# A minibinder for a rhodanese-related sulfurtransferase

Our target is a rhodanese-related sulfurtransferase from Cyclobacteriaceae.

Target sequence: MKNIFNNFSKAILLAFVFTFTLQINNASAQEEVKALTPDKFEKATKKSKKAVILDIRTPEEVADGHIEGAEFADFLGDDFEKEISTLDKKKTYYVYCRSAKRTIPATAKMKEMGFKKVFMLEGGLNNWIESGKSVIKPE

Starting binder: GPSAGSPASREYYRQYLQMKAIRAFIPVLEKYVREAEELLRRLRETGGSEEDIRRLEFDAALLRAQIETLRRMLD

In silico complex, binder last:
């Protein structure tokens, strides 16, 4: 029993140190693209056939629900940069993740790669759902 | 890109690798949570000490909270 409690205490300490180190070493991330409210995001993506909704969440997250018409590129996947390099950079991209933490570095990278127009969803899919917008499930 | 050593490129790769490290660490902690929950079930079934049960409940809850904190860093 004592050795098992020591193992949990060690795991708790390791998790605390890991998380704390990440928080104190973070530089302030800057949004490099305009964030649109769910209403503006929805309106803009319905107006143009050049509009591409890009869901950069994991496949597991996508399976639970996504914005209708979204294309997919997992930011945390093996090769996000290679995957987006095949996209048409002249189109307008409307990018979202769960709450916008992944979209900040992802959209900055897309701008660096020469994507012409890139926007992000303010507050991610969480805000979309909270605002009463619908999602669909792949099946 | 052609400027892999630039400040902007280094910041992107730093954030990217940091998020992948978090994603890799979460399953490790989830294993500890599953082990704690299994032990809790056994202690409750066999009438284990109330002190041991309460300590394990606290440890499992704390691990779950730490996992949730890490998951939110990936949102």
């Amino acid at each position: 029993m004592k050795n098992i409690f020591n193992n949990f205490s060690k795991a708790i300490l390791l998790a605390f140190v890991f998380t704390f180190t990440l928080q104190i070493n973070n530089a302030s991330a800057q949004e490099e693209v305009k964030a649109l409210t769910p209403d503006k995001f929805e309106k803009a993506t319905k107006k143009s056939k050049k509009a591409v909704i890009l869901d950069i969440r994991t496949p597991e997250e996508v399976a639970d629900g996504h914005i209708e018409g979204a294309e997919f590129a997992d930011f945390l996947g093996d090769d996000f940069e290679k995957e987006i390099s095949t996209l048409d950079k002249k189109k307008t991209y409307y990018v979202y993740c769960r709450s916008a933490k992944r979209t900040i570095p992802a959209t900055a990278k897309m701008k660096e790669m020469g994507f012409k127009k890139v926007f992000m969803l303010e507050g991610g899919l969480n805000n979309w759902i909270e605002s009463g917008k619908s999602v669909i499930k792949p099946e | 890109g052609p400027s892999a050593g630039s400040p902007a490129s280094r910041e992107y790769y730093r954030q990217y690798l940091q998020m992948k490290a978090i994603r890799a660490f979460i399953p490790v902690l989830e294993k500890y949570v599953r082990e704690a929950e299994e032990l809790l079930r056994r202690l409750r079934e066999t009438g284990g000490s109330e002190e041991d049960i309460r300590r394990l409940e606290f440890d499992a809850a704390l691990l779950r909270a730490q996992i949730e904190t890490l998951r939110r860093m990936l949102d």

Every structure and binding effect we discuss is inferred by computation, not observed in an experiment.

## The target's amino-terminal helix

We begin with three binder mutations: p.Lys20Ala, p.Leu63Phe and p.Leu70Asn. Lys20 hydrogen-bonds to the backbone of target Gly77. On the binder's second helix, Leu63 meets target Ala11 and Ile12, and Leu70 meets target Phe18 and Thr19.

This variant comes out behind in the prediction, so the starting binder remains our parent sequence. Phe63 adds target Phe8, but the lost hydrogen bond and Asn70's retreat from target Phe18 may outweigh that.

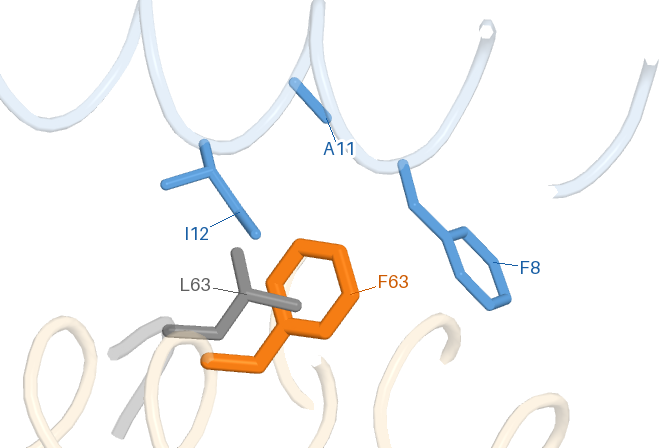
Binder p.Leu63Phe beside target Phe8, Ala11 and Ile12, with the old side chain gray, the new one orange and the target blue. Only one of the repeated predictions is pictured each time, with dashes for its possible hydrogen bonds; the text follows the consensus of the predictions, so the two can differ.

Now take p.Asp59Tyr, p.Leu63Phe and p.Gln66Phe. Asp59 lies against target Phe8 and Ile12, Leu63 sits as before, and Gln66 touches target Ile12 and Ala15, hydrogen-bonding to the former's backbone.

The predicted effect is positive, and all three enter the parent sequence. Tyr59 adds target Phe5 and a hydrogen bond to Ser9; Phe63 adds target Phe8; Phe66 reaches target Phe16 and Thr19. Aromatic rings probably cover this greasy helix more fully, though we cannot divide the credit.

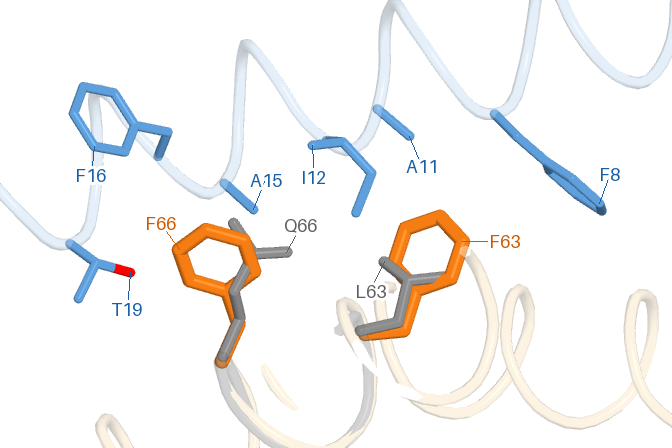
Binder p.Gln66Phe and p.Leu63Phe with target Phe8, Ala11, Ile12, Ala15, Phe16 and Thr19.

## The loops around target Leu76 and Arg98

Consider p.Arg14Tyr, p.Lys20Arg and p.Asp52Ser. Arg14 grazes target Asn25 and Ser28, Lys20 touches target Leu76 and bonds to Gly77's backbone, and Asp52 meets target Phe5.

The combination is computed to be strongly unfavorable. Arg20 trades its backbone bond for a salt bridge to target Asp78, Tyr14 stays peripheral, Ser52 keeps its contact, and binder Met19 loses target Phe75. None of this clearly explains so large a drop.

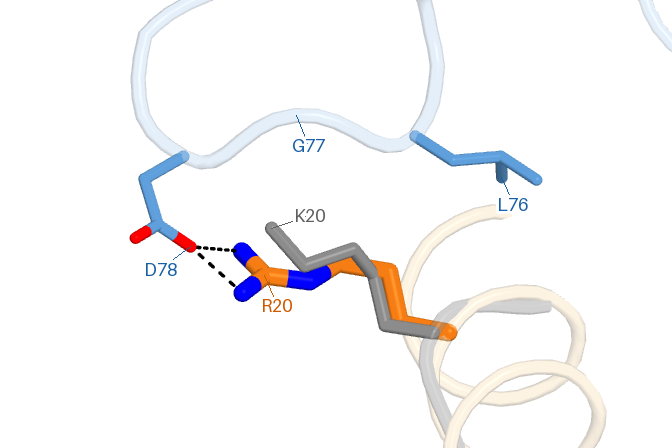
Binder p.Lys20Arg with target Leu76, Gly77 and Asp78.

Next come p.Ser3Asp, p.Leu70Asp and p.Asp75Trp. Ser3 brushes target Glu112, and Leu70 covers target Phe18 and Thr19. The binder's terminal Asp75 pairs backbones with target Arg98 and Ser99 and forms a salt bridge with Arg98.

These are predicted to destabilize the complex. Trp75 reaches target Glu61 but gives up both bonds to Arg98. Asp70 hydrogen-bonds to target Thr19 yet leaves Phe18, plausibly because a charge suits that ring poorly.

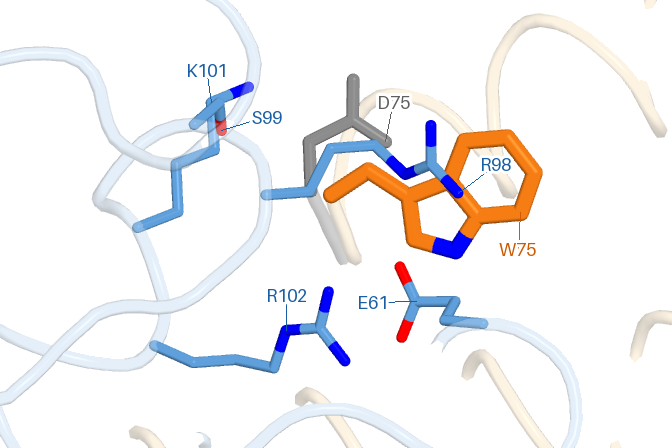
Binder p.Asp75Trp with target Glu61, Arg98 and Ser99.

What about p.Ile22Val, p.Tyr32Phe and p.Asp75Ser? Ile22 touches target Phe18 and Leu22, Tyr32 touches target Phe8 and Ala11, and Asp75 holds target Arg98 and Ser99.

The set is predicted to be harmless, without gain, so the parent sequence stays. Val22 loses target Leu22, while Phe32 keeps both partners. Ser75 preserves the backbone pairing and hydrogen-bonds to target Arg98, suggesting the salt bridge is dispensable.

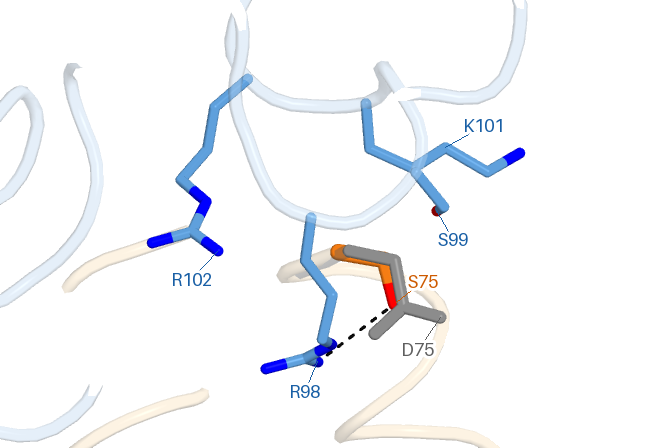
Binder p.Asp75Ser with target Arg98 and Ser99.

## Around target Phe75

On the binder's first helix, we have p.Tyr13Asn, p.Met19Ile and p.Phe25Asn. Tyr13 hydrogen-bonds to target Glu81, Met19 nestles among target Phe75, Arg102 and Pro105, and Phe25 spans target Leu14, Ala15 and Phe18.

In the prediction, this falls far behind. Asn13 loses contact, Ile19 touches only target Phe75 and Leu76, and Asn25 retains only target Phe18. Shorter side chains apparently cannot bridge these gaps.

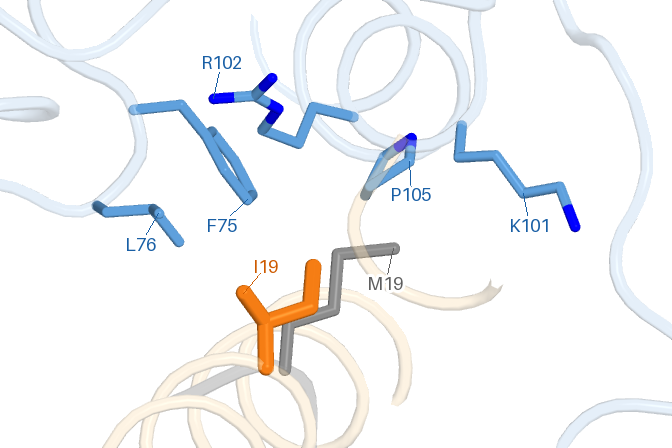
Binder p.Met19Ile with target Phe75, Leu76, Arg102 and Pro105.

Our next pair is p.Tyr16His and p.Thr69Ile. Tyr16 leans on target Phe75 and bonds to Gly77's backbone, while Thr69 rests on target Thr19.

Together they are predicted to be helpful, and both join the parent sequence. His16 keeps the packing and bonds to the backbone of target Phe75 instead, while binder Tyr12 takes over target Glu81 from binder Tyr13. Ile69 scarcely touches anything. The smaller ring may fit better, although the pair is never separated.

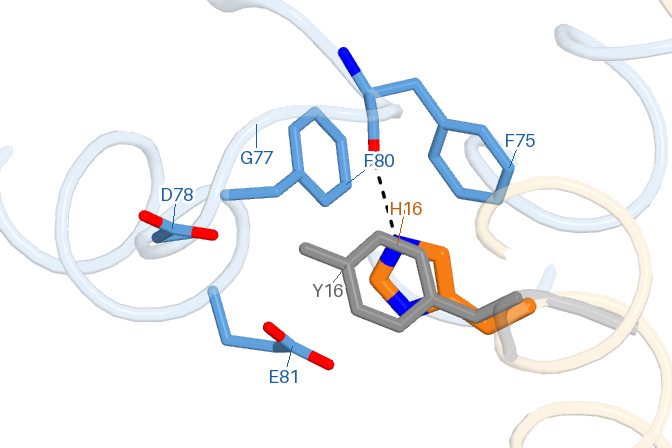
Binder p.Tyr16His with target Phe75, Gly77 and Glu81.

Turn to p.Lys20Leu, p.Arg23Glu and p.Leu29Pro. Lys20 now only skims the target's Leu76 loop. Arg23 forms salt bridges with target Glu60 and Asp74 and bonds to Leu76's backbone, and Leu29 touches target Ala15.

Here the predicted effect is negative. Leu20 and Glu23 merely lie against target Leu76, and Pro29 loses contact. Reversing a charge beside target acids probably hurts, and proline may disturb the binder's helix.

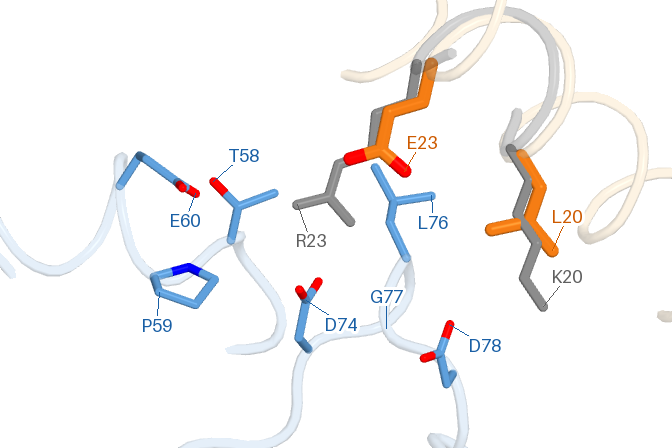
Binder p.Arg23Glu and p.Lys20Leu with target Glu60, Asp74, Leu76 and Asp78.

## From the target's helix to its acidic loop

Another variant combines p.Ala21Ser, p.Arg55Asp and p.Met73Leu, whose original residues touch target Phe18, Phe5 and Gln23, respectively.

It is predicted to be very harmful. Ser21 and Asp55 keep their partners, while Leu73 only grazes target Leu22 and Lys101. Losing methionine's reach might matter, but these modest contact changes leave the size unexplained.

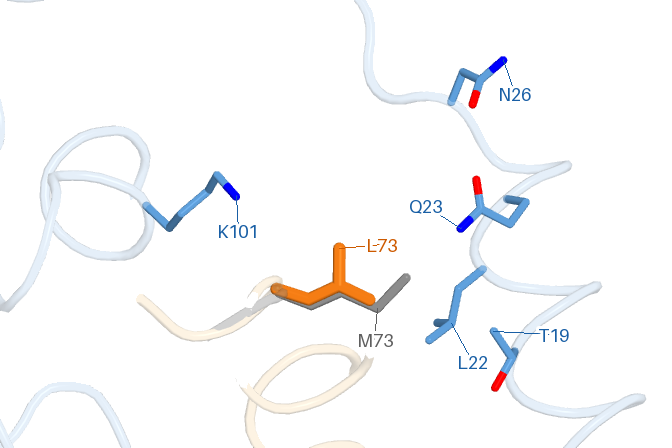
Binder p.Met73Leu with target Leu22, Gln23 and Lys101.

Now look at p.Glu11Thr, p.Gln15Lys and p.Lys20Arg. Glu11 hydrogen-bonds to target Ser28, Gln15 brushes target Gln30 and Pro105, and Lys20 sits loosely by the target's Leu76 loop.

This variant comes out ahead in the prediction and becomes the parent sequence. Thr11 largely withdraws, while Lys15 bonds to target Asn26 and rests on Pro105. Arg20 now holds both the backbone of target Leu76 and the charge of Asp78. That double attachment may help, but arginine also appeared in an unfavorable variant, so context matters.

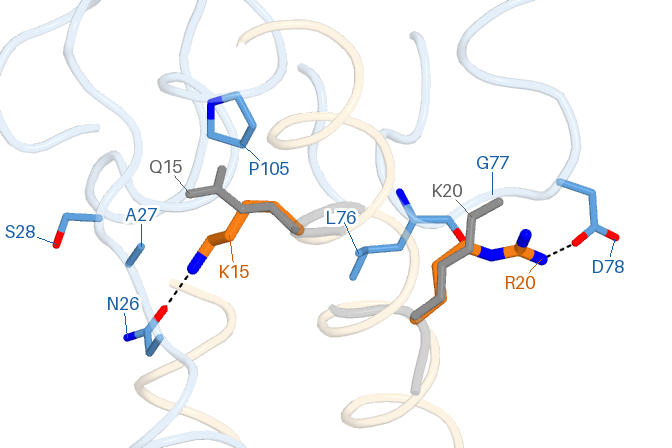
Binder p.Lys20Arg and p.Gln15Lys with target Asn26, Leu76, Asp78 and Pro105.

We move to p.Tyr13Arg, p.Arg23Lys and p.Phe25Ile. Tyr13 bonds to target Glu81 and Lys109, Arg23 to target Asp74 and Leu76's backbone, and Phe25 covers target Leu14, Ala15 and Phe18.

The change is computed to be unfavorable. Arg13 makes no lasting contact, Lys23 keeps the salt bridge without the backbone bond, and Ile25 retains only target Phe18. Any of these losses could contribute.

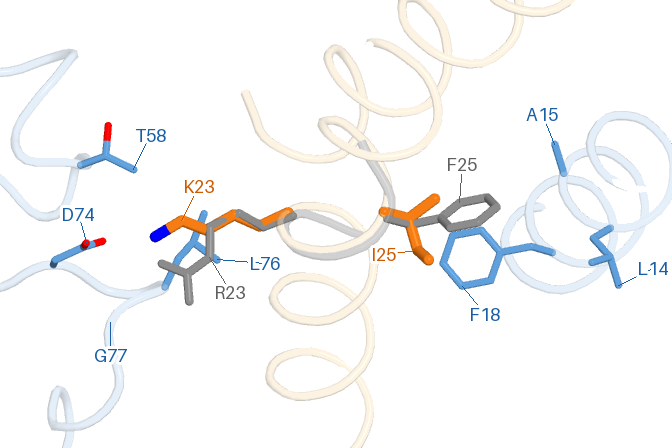
Binder p.Arg23Lys and p.Phe25Ile with target Leu14, Ala15, Phe18, Asp74 and Leu76.

At the binder's tip, consider p.Leu74Tyr and p.Asp75Tyr. Leu74 touches target Leu76 and bonds through its backbone to Arg102; Asp75 pairs with target Arg98 and Ser99.

The pair is predicted to destabilize the complex severely. Tyr74 swings toward target Leu22, and Tyr75 settles on target Leu76 and Arg102, abandoning Arg98. The two rings seem to pull the tip out of register.

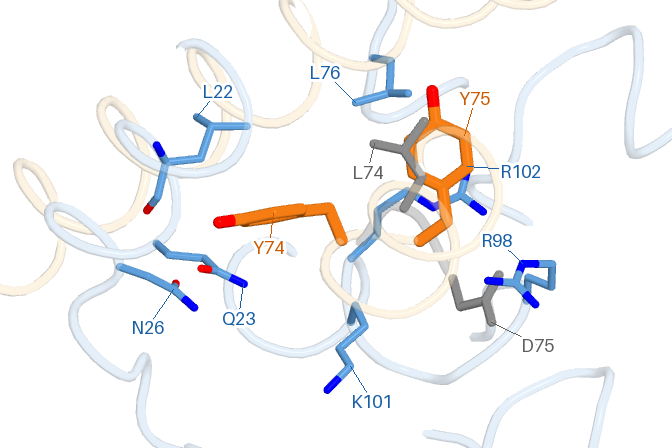
Binder p.Asp75Tyr and p.Leu74Tyr with target Leu22, Leu76, Arg98 and Arg102.

Then there are p.Arg20His and p.Glu35Asn. Arg20 links target Leu76 and Asp78, and Glu35 lies against target Phe8.

The prediction puts this behind the parent sequence. His20 preserves the backbone bond but not the salt bridge, as we might expect of a shorter, mostly neutral side chain. Asn35 also loosens from target Phe8, which could share the blame.

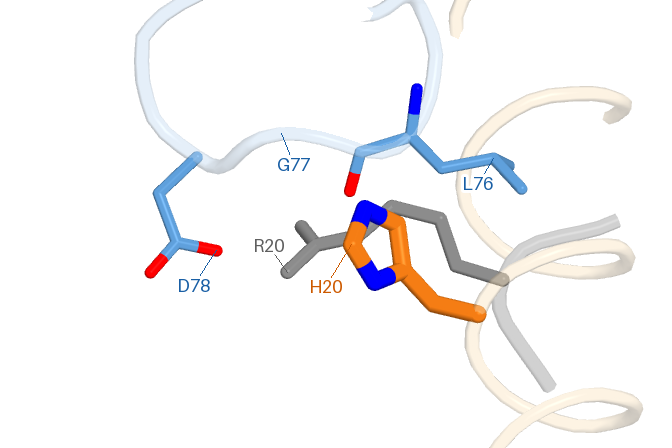
Binder p.Arg20His with target Leu76, Gly77 and Asp78.

## Aromatic contacts and their neighbors

Take p.Tyr12Pro, p.Arg14Asn and p.Phe25Gln. Tyr12 sits among target Phe75, Pro105 and Lys109, Arg14 bonds to the backbone of target Asn25, and Phe25 spans target Leu14, Ala15 and Phe18.

The predicted effect is sharply negative. Pro12 touches only target Ala108 and Lys109, Asn14 disengages, and Gln25 keeps just target Phe18. Binder Tyr13 also loses its hydrogen bonds. Removing two broad rings, with a proline inside the helix, is a plausible cause.

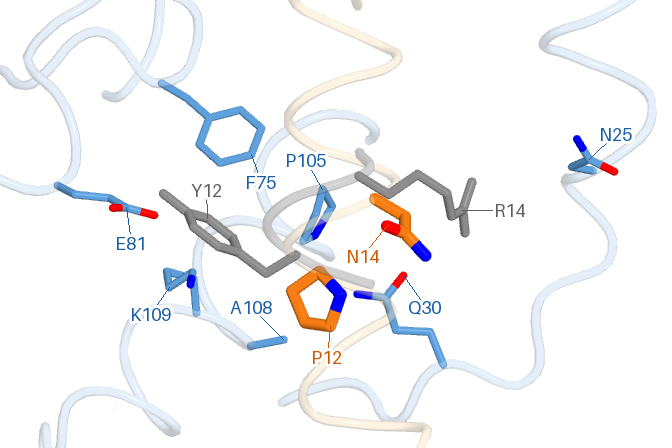
Binder p.Tyr12Pro and p.Arg14Asn with target Asn25, Phe75, Pro105, Ala108 and Lys109.

Now we pair p.Arg23Lys with p.Phe66Leu. Arg23 holds target Asp74 and Leu76, while Phe66 covers target Ile12, Ala15, Phe16 and Thr19.

These mutations are predicted to be harmful. Lys23 again misses the backbone bond, and Leu66 reaches only target Ala15. Both substitutions preserve chemical character, so shape is the likelier issue.

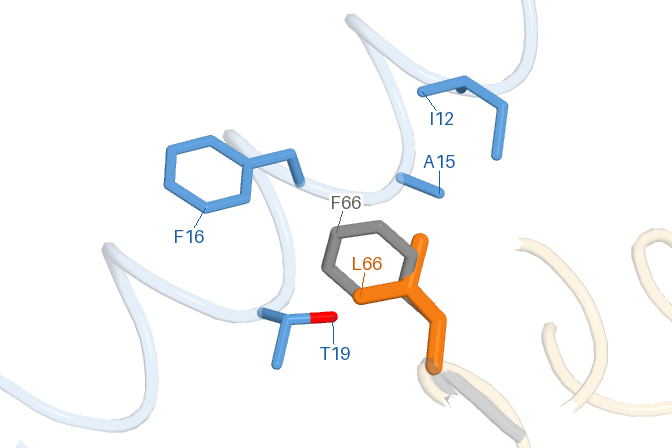
Binder p.Phe66Leu with target Ile12, Ala15, Phe16 and Thr19.

What happens with p.Ser3Asn, p.Arg20Trp and p.Asp52Ile? Ser3 skims target Glu112, Arg20 bonds to target Leu76 and Asp78, and Asp52 touches target Met1 and Phe5.

The variant comes out far behind in the prediction. Asn3 settles against target Glu112 and Ile52 keeps its partners, but Trp20 hardly engages the loop. Its bulk probably cannot substitute for arginine's polar bonds.

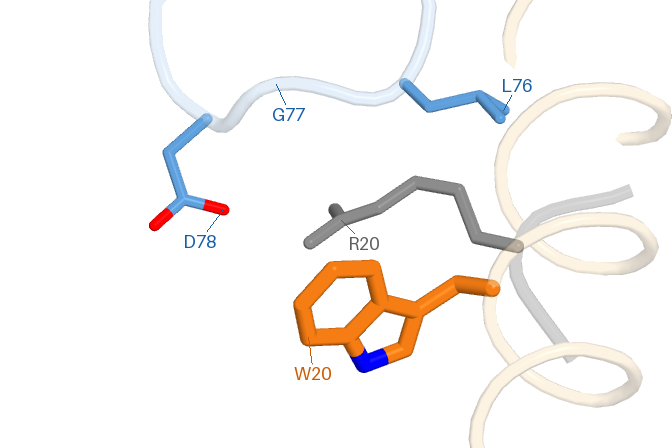
Binder p.Arg20Trp with target Leu76, Gly77 and Asp78.

Back on the second helix are p.Leu62Gln, p.Phe63Val and p.Leu74Gln. Leu62 meets target Ile12, Phe63 covers target Phe8, Ala11 and Ile12, and Leu74 touches target Leu76 and bonds to Arg102.

This set is computed to be highly unfavorable. Gln62 loses contact, Val63 loses target Ala11, and Gln74 keeps only its backbone bond. Thinning the hydrophobic cover in both regions likely accounts for it.

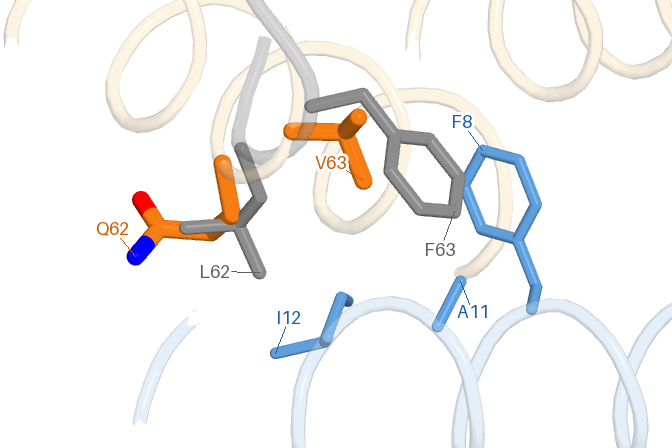
Binder p.Phe63Val and p.Leu62Gln with target Phe8, Ala11 and Ile12.

## The edges of the interface

Consider p.Leu39Met, p.Leu43Phe and p.Leu74Phe. Leu39 touches target Ile4, Leu43 grazes target Met1, and Leu74 sits against target Leu76.

The three are predicted to destabilize the complex. Met39 and Phe43 both meet target Met1, leaving Ile4. Phe74 keeps leucine's contacts and adds packing against target Arg102, but binder Arg23 loses its backbone bond to target Leu76. Crowding is possible, though the contacts give no clear answer.

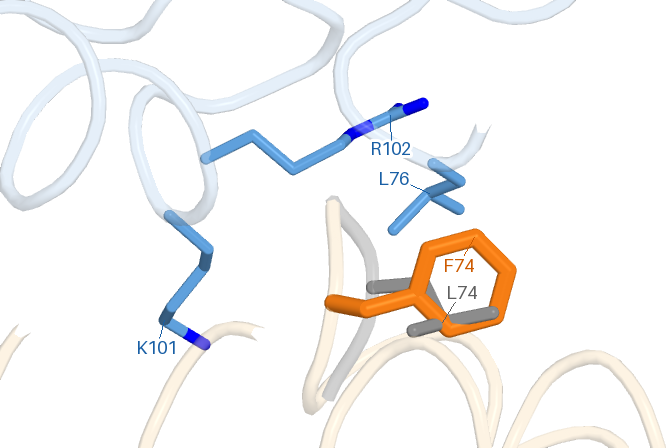
Binder p.Leu74Phe with target Leu76, Lys101 and Arg102.

Now try p.Gly1Pro, p.Ser9Asp and p.Arg20Lys. Gly1 has no lasting partner, Ser9 brushes target Lys109 and Glu112, and Arg20 bonds to target Leu76 and Asp78.

The predicted effect is negative. Pro1 remains unengaged, and Asp9 gains a salt bridge to target Lys109 while approaching the like charge of Glu112. Lys20 keeps its salt bridge but drops the backbone bond. Either the repulsion or that loss could be responsible.

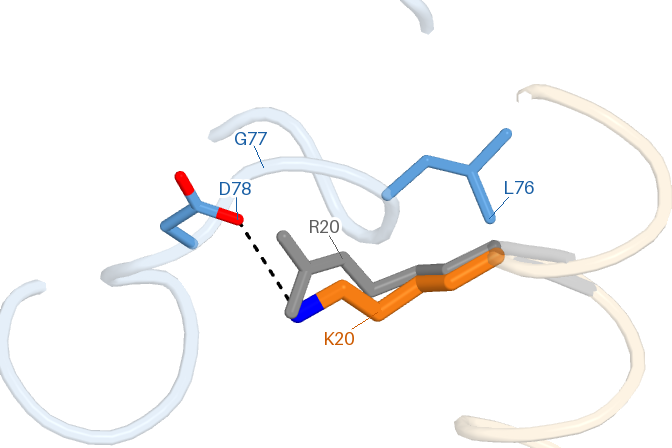
Binder p.Arg20Lys with target Leu76, Gly77 and Asp78.

## What this target wants

Our best design carries p.Glu11Thr, p.Gln15Lys, p.Tyr16His, p.Lys20Arg, p.Asp59Tyr, p.Leu63Phe, p.Gln66Phe and p.Thr69Ile. It comes out far ahead of the starting binder in the prediction, with a confidently modelled interface.

Final binder: GPSAGSPASRTYYRKHLQMRAIRAFIPVLEKYVREAEELLRRLRETGGSEEDIRRLEFYAALFRAFIEILRRMLD

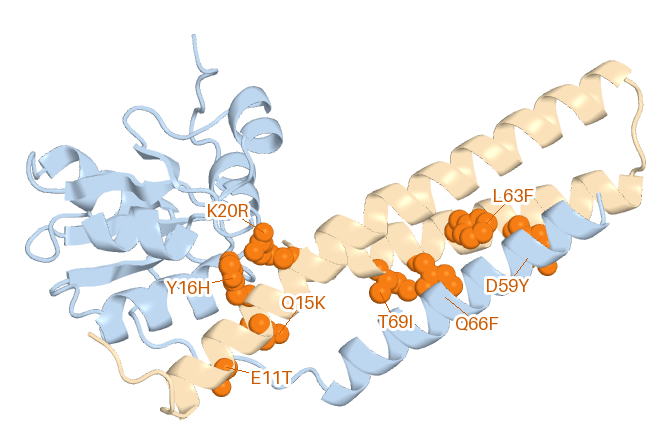
The whole final complex, with the target pale blue, the binder pale orange and side chains that differ from the start as orange spheres.

Because mutations arrive in groups, our conclusions about single positions are inferences. Along the target's amino-terminal helix, the predictions favor broad hydrophobic cover: aromatic rings at binder positions 25, 59, 63 and 66, supported by Leu62 and Leu70.

Around target Phe75, they favor binder Tyr12, His16 and Met19, with Tyr13 and Lys15 supplying nearby hydrogen bonds. At the target's acidic loop, they favor arginines at binder positions 20 and 23, each combining a salt bridge with a bond to the backbone. At the binder's tip, they favor Leu74 and a small polar residue, aspartate or serine, at position 75.

The predictions argue against shrinking the aromatic anchors, making hydrophobic contacts polar, putting proline inside the first helix, adding bulky rings at the tip, or replacing either arginine, even with lysine.